A proline sits in a loop just past the end of an exposed strand in the target, a Roadblock/LC7 domain-containing protein from Roseobacteraceae. An 83-residue minibinder rests its second helix against this proline, pairs its first strand with the target's strand, and reaches a loop toward a neighbouring target helix.

Target sequence: MTHDDLSRFRAGIGTCELLTLVDLSTGTVLMSDSDVHFGQERLDHLCDLARSVFTGDLAATGTAILAGPTGSRVFVQSPDDATEVLCGLFGPAADLGAACAAGAALFHRDRVA

Starting binder: GRKFDDEELIFWFDQKTGIFYITFALKSELLNNPPAIKFTKKEALEELSEVLKEIMEDKEATEEQKENYKLAINEIKKFAESQ

Computed backbone of the complex, before any changes:
Amino acid sequence: MTHDDLSRFRAGIGTCELLTLVDLSTGTVLMSDSDVHFGQERLDHLCDLARSVFTGDLAATGTAILAGPTGSRVFVQSPDDATEVLCGLFGPAADLGAACAAGAALFHRDRVA
Amino acid sequence: GRKFDDEELIFWFDQKTGIFYITFALKSELLNNPPAIKFTKKEALEELSEVLKEIMEDKEATEEQKENYKLAINEIKKFAESQ
């Protein structure tokens, strides 16, 4: 997975404000892409949220969506490496189904739609 | 009425079991203790519809909040249908 993969994802799903790849074992951001700057505090919170989603009783889940009144967060776990999670921040009206499918596709290295 | 300032719709899908998890909870509770209630696909779709109905009937929710949740829940239902 490369930074260009993140950029192409966001171009394909225009409501994606931030896409980041996190490592659950270290609680760190491996790479990210966004149009606007996201401060370290916001990125750290997103990592913490991803860890709580996938390392508790639901550690075997592949996909999580947290929907709020102003937008949604989508988490897609790598099928090959449970410590890698793709985390996306989306505004309202996002195509969340397409986001989940495109996120899973990034881990399968299928670059053709 | 419900408080929407700190609560979110939380949705999980376990690819290995085909089990769905759905709750409407405080953000702080997500970090400490995720929900354990399990749903089949049919039950998940029904639960998502019920959650949306409760949101649409909530007198303290703004029209913008209701519309945003309606869009999100419809997209989550589409994801669940495809699983």

All structures and changes in binding here come from computation, not measurement. Every mutation is in the binder, and each design is compared with the working design, the best so far, which at first is the starting binder.

## Design 1: Y69T

Suppose we introduce Y69T: what happens to binding? It is predicted to decrease. Y69, in the binder's second helix, lies against target G68 and P69, the loop proline. Threonine only grazes P69, so it is probably too short to cover the loop as the ring does. Tyrosine stays.

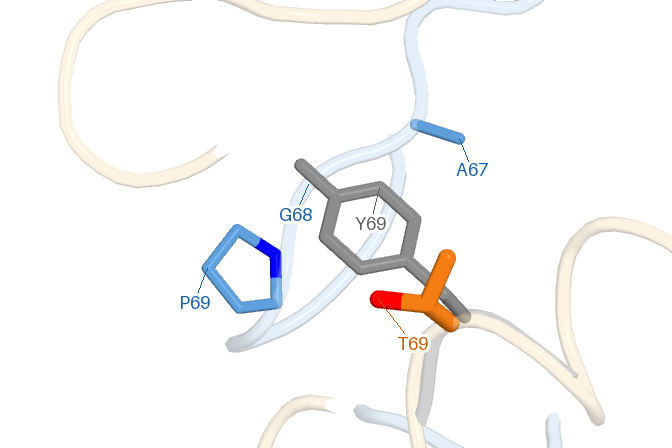
Y69T beside target A67, G68 and P69, with the old side chain gray, the new one orange and target residues blue. Throughout, dashed lines are the polar contacts of just the one model drawn; the discussion ignores those that don't recur across predictions.

## Design 2: D14A+Y69I

What happens to binding in the D14A+Y69I variant? It likely goes down, by prediction. In the binder's first strand, position 14 trades target A60 for A64, while isoleucine at 69 keeps target P69 but loses G68. The strand pairing also shifts: binder F11 leaves target I65 and takes over binder L9's backbone bond to target A67. Either mutation could be responsible, and neither is kept.

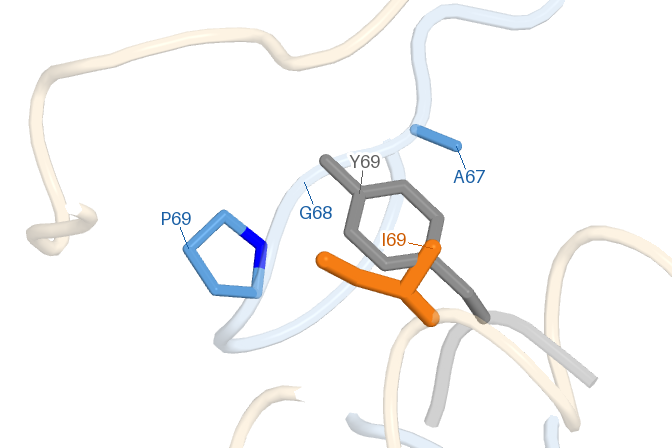
Y69I with target A67, G68 and P69.

## Design 3: L30S

Does L30S tend to improve or spoil binding? In the model, it seems to do neither. L30, in a binder loop, touches target L49 and L66, whereas serine makes no lasting contact. This suggests that the leucine's packing contributes little. The working design is unchanged.

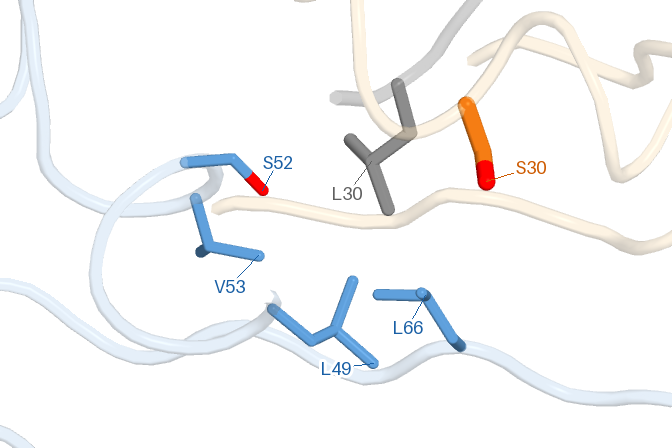
L30S near target L49, S52, V53 and L66.

## Design 4: N68I

Is N68I a help, a hindrance, or neither? Neither, really, for predicted binding. N68, in the binder's second helix, touches target P69 and P92 and hydrogen-bonds to the P69 backbone. Isoleucine keeps the packing without the bond, which therefore seems dispensable or offset by small changes elsewhere. The mutation is set aside.

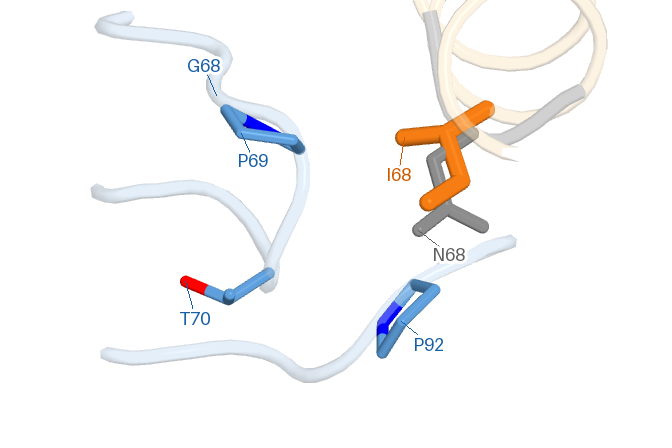
N68I among target G68, P69, T70 and P92.

## Design 5: E75K

What verdict would you give E75K? Neutral; computed binding is flat. E75, in the binder's second helix, sits near the like charge of target D95 and hydrogen-bonds to the backbone of target L96. Lysine still touches both residues, removing the repulsion but also the bond, and these effects may cancel. Glutamate stays.

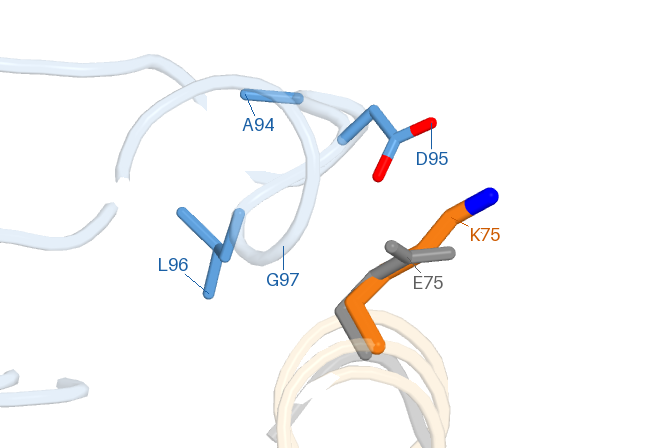
E75K beside target A94, D95, L96 and G97.

## Design 6: A72R

If we introduce A72R, what happens to binding? Predicted binding decreases. A72, in the binder's second helix, only brushes target A67, S72 and L96. Arginine presses against target A67, G71 and P92, and hydrogen-bonds to S72 and the backbones of G91 and P92. Meanwhile, binder Q65 loses target P69 and binder N68 loses target P92. Fitting a long, charged side chain into this space probably costs more than the bonds repay, and alanine stays.

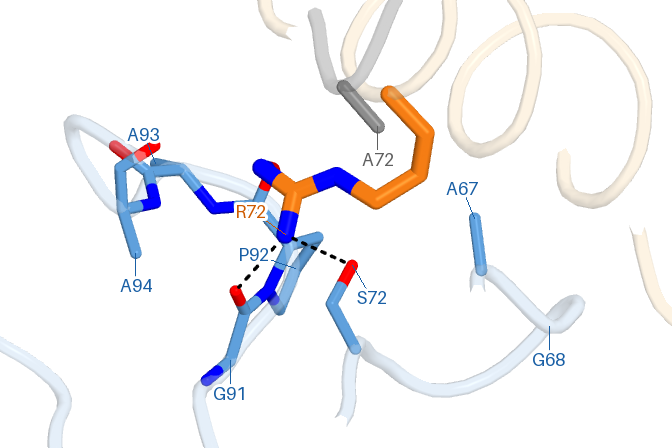
A72R among target residues including A67, S72, G91 and P92.

## Design 7: F11V

What happens to binding in the F11V variant? It is expected to go up. F11, in the binder's first strand, meets target I65 through both a backbone hydrogen bond and packing. Valine keeps only the bond, while binder F79 now reaches I65 and binder Y69 gains target A67. Valine suits strands, and its smaller size may let the helix settle against the target. This becomes the working design.

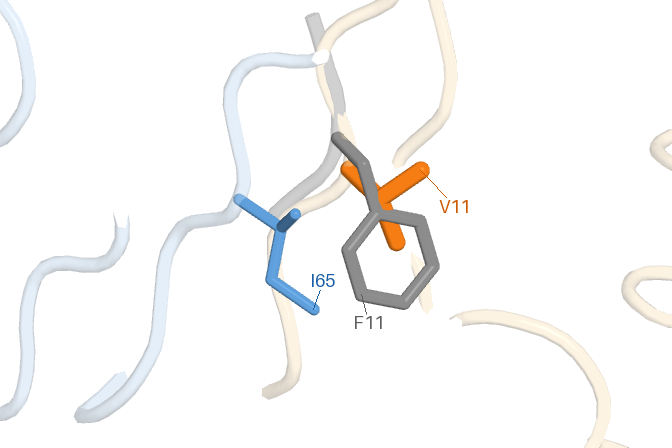
F11V opposite target I65.

## Design 8: E75Q

Would E75Q improve or spoil binding? It seems to do neither in the prediction. Glutamine preserves the binder helix's contacts with target A94, D95 and L96, removes the like charge and adds a hydrogen bond to the L96 backbone. As with lysine, easing the repulsion brings no clear gain, so it is probably a minor burden. The mutation is not kept.

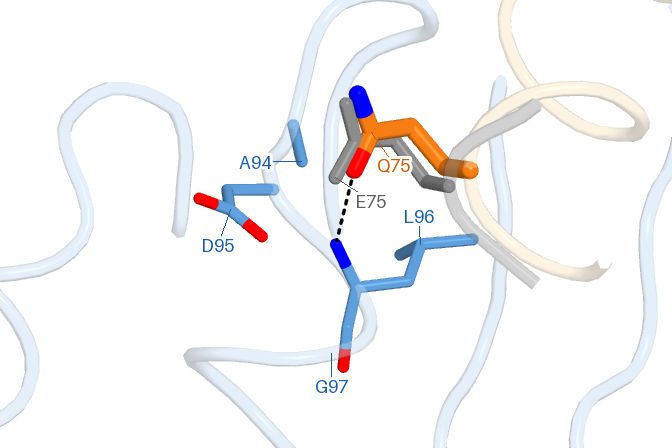
E75Q alongside target A94, D95, L96 and G97.

## Design 9: W12F

Would you call W12F a help, a hindrance, or neither? A predicted hindrance. W12, in the binder's first strand, nestles among target V53, L58, T61 and A64 and hydrogen-bonds to the V53 backbone. Phenylalanine has no ring NH to donate that bond, and it also loses T61. The site appears to favour tryptophan's combination of breadth and a donor, so W12 stays.

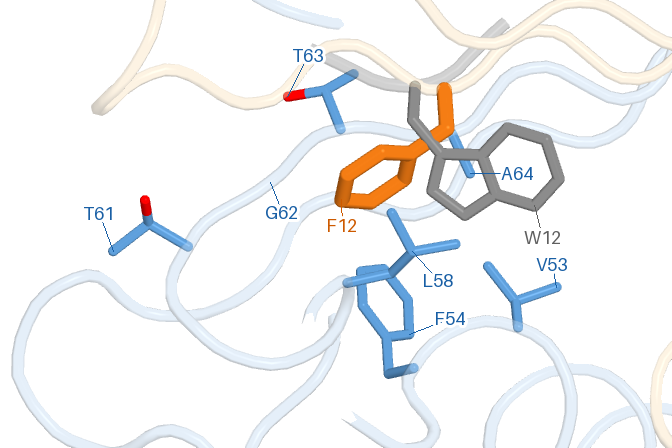
W12F among target residues including V53, L58, T61 and A64.

## Design 10: V11Y+F13Q

What is the verdict on V11Y+F13Q? Strongly unfavourable; modelled binding drops sharply. These binder strand positions keep their backbone bonds to target I65 and T63, and tyrosine adds packing against I65. However, binder F79 loses I65, and binder W12 loses its bond to target V53. A ring at 11 may obstruct the helix again, but this pair alone cannot apportion the blame. Neither mutation is kept.

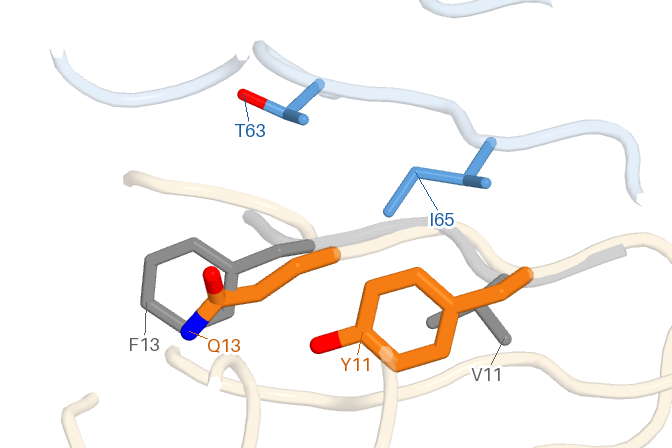
V11Y+F13Q opposite target T63 and I65.

## Design 11: F13Q

Suppose we introduce F13Q alone: what happens to binding? It is predicted to decrease greatly, so V11Y is not needed for a large loss. The backbone bond to target T63 survives. Binder Q15 gains contacts with target G62 and T63, while binder D14 and P35 lose target T61 and L58, respectively. These shifts hardly explain so large a drop; perhaps the ring supports the binder's own fold. F13 stays.

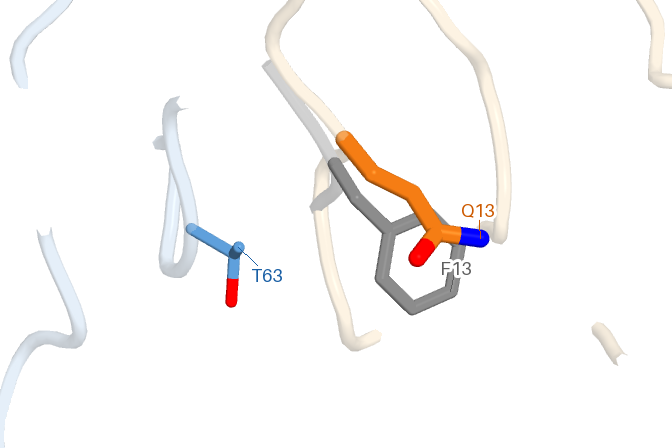
F13Q beside target T63.

## Design 12: Y21L+Y69L

What happens to binding with Y21L+Y69L? It likely goes down, according to the model. Y21, in the binder's second strand, rests on target L58, which leucine scarcely reaches. At binder position 69, leucine holds target G68 and P69 but loses A67. Both mutations give up aromatic surface, a plausible cause, though their shares cannot be separated. Both tyrosines stay.

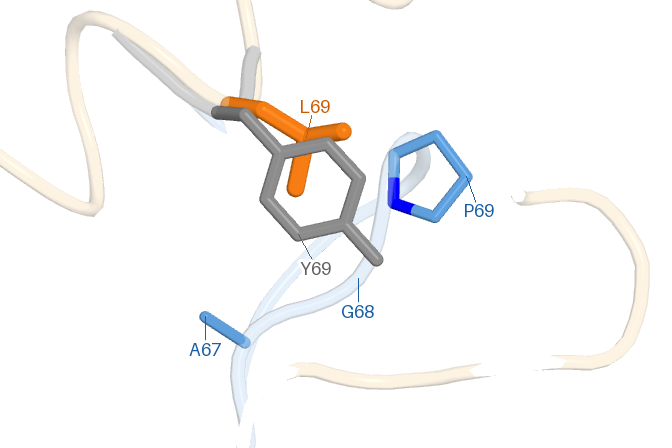
Y69L with target A67, G68 and P69.

## Design 13: E75L

Does E75L tend to improve or spoil binding? It is predicted to spoil it badly. Leucine still touches target A94, D95 and L96, so local packing offers no explanation. Farther off, binder W12 loses its bond to target V53, and both W12 and D14 lose target T61. Since lysine and glutamine are tolerated, binder position 75 seems to need a polar tip, whatever its charge. The mutation is dropped.

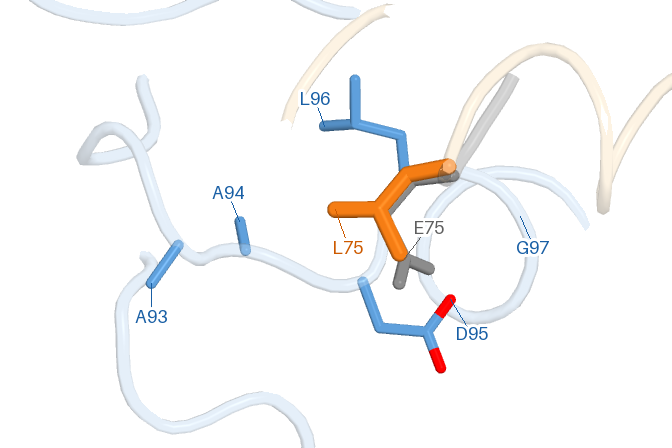
E75L beside target A93 through G97.

## Design 14: N33L

Is N33L a help, a hindrance, or neither? A help to computed binding. N33, in a binder loop, has no stable partner on the target, whereas leucine settles against target V53. Nearby, the backbone of binder L30 bonds to target S52, and binder L31 meets target D48. The new hydrophobic contact may anchor the loop along the target helix. N33L joins F11V in the working design.

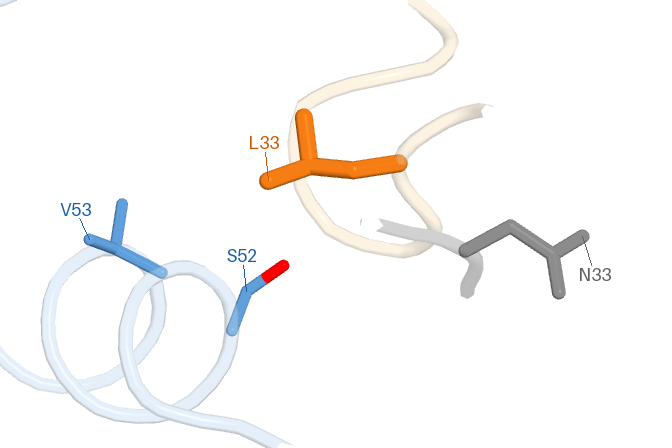
N33L near target S52 and V53, with the old binder laid onto the new pose.

## Design 15: L30M

What verdict would you give L30M? Neutral; predicted binding is flat. Methionine keeps the binder loop's backbone bond to target S52 and adds contact with target L49. Together with the earlier serine result, this suggests that the side chain at 30 matters little. Leucine stays.

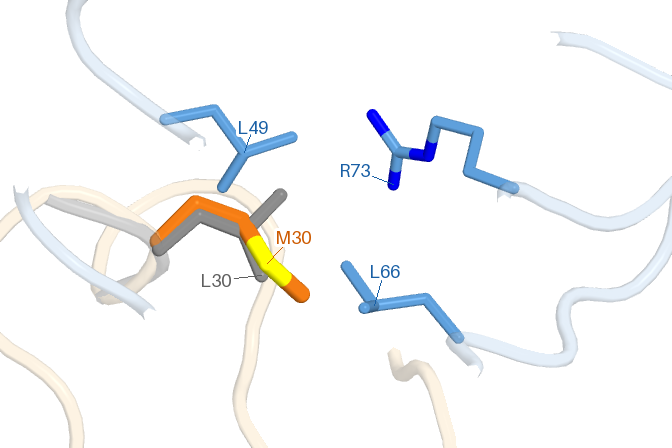
L30M near target L49, L66 and R73.

## Design 16: F79W

If we introduce F79W, what happens to binding? It is expected to stay put. F79, late in the binder's second helix, lies against target T63, I65, G97 and C100. Tryptophan touches the same residues, so the larger ring seems to fit without finding a new partner. The working design is unchanged.

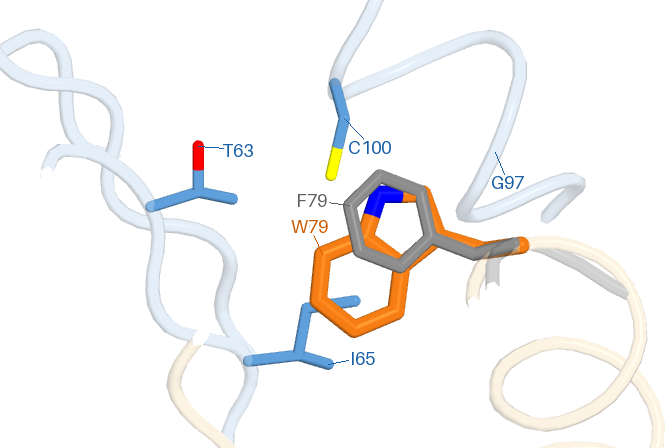
F79W against target T63, I65, G97 and C100.

## Design 17: E7G+F79W

What happens to binding in the E7G+F79W variant? Modelled binding goes up. Position 7, in the binder's first strand, only skims target A67, G68 and P69 before and after, and W79 keeps phenylalanine's partners. Binder E8 gains target L66 and A67, and binder Y69 regains A67. Because F79W alone is neutral, the gain appears to need E7G, by itself or together with tryptophan. Glycine may let the neighbouring strand residues sit closer. Both mutations are carried forward.

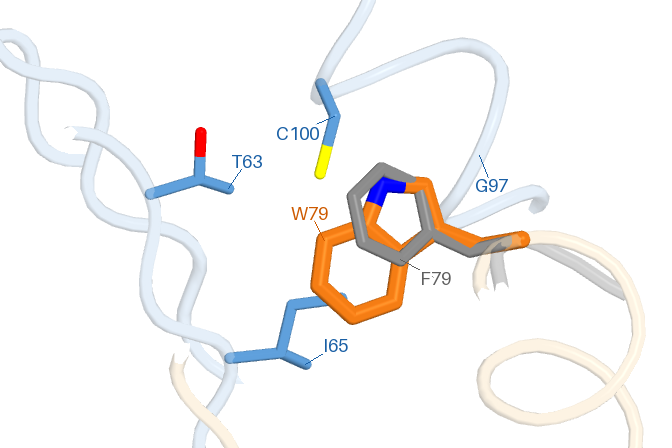
F79W, from the E7G+F79W pair, with target T63, I65, G97 and C100.

## Design 18: F13W

Would F13W improve or spoil binding? It is predicted to do neither. The binder strand keeps its backbone bond to target T63, and binder Q15 adds one to target T61. Set beside the glutamine result, this suggests that position 13 needs a large hydrophobic side chain and that either ring serves. Phenylalanine stays.

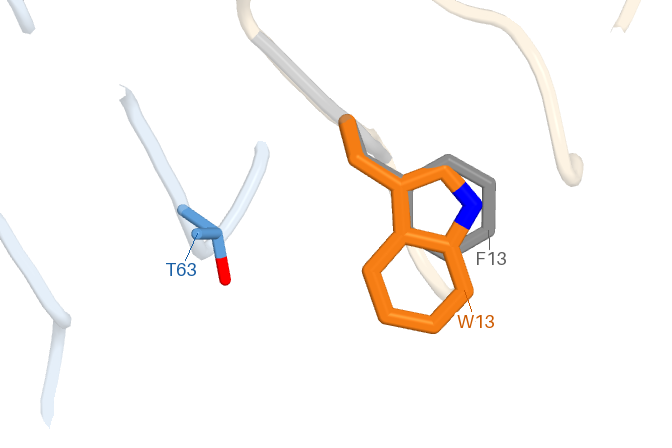
F13W beside target T63.

## What this target wants

The best design overall carries E7G+F11V+N33L+F79W, and its predicted binding is far better than the starting binder's, with a confidently modelled interface.

Final binder: GRKFDDGELIVWFDQKTGIFYITFALKSELLNLPPAIKFTKKEALEELSEVLKEIMEDKEATEEQKENYKLAINEIKKWAESQ

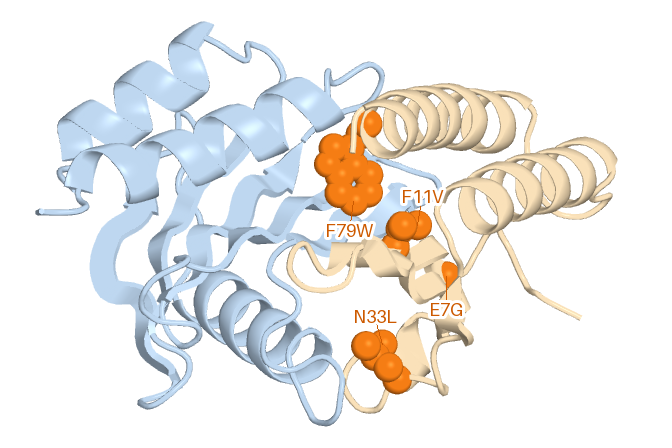
The whole final complex, with the target pale blue, the binder pale orange and side chains that differ from the start as orange spheres.

The predictions favour a binder built around strand pairing, with the backbones of binder positions 9, 11 and 13 bonded to target A67, I65 and T63. Along this strand they prefer compact valine at 11, tryptophan at 12 to reach the target V53 backbone, and an aromatic ring at 13. Binder E8 forms a salt bridge with target R73, though no mutation tests it, and glycine at 7 is favoured in the company of W79.

On the binder's second helix, the predictions favour tyrosine at 69 over the target's proline loop, alanine over arginine at 72, and a polar residue at 75. Either phenylalanine or tryptophan fits at 79. In the binder loop, they favour hydrophobic leucine at 33 against target V53. Binder positions 30 and 68 tolerate the replacements tried.

The changes to avoid, on these predictions, are a bulky charged residue at 72, a smaller side chain at 12 or 69, and above all glutamine at 13 or leucine at 75.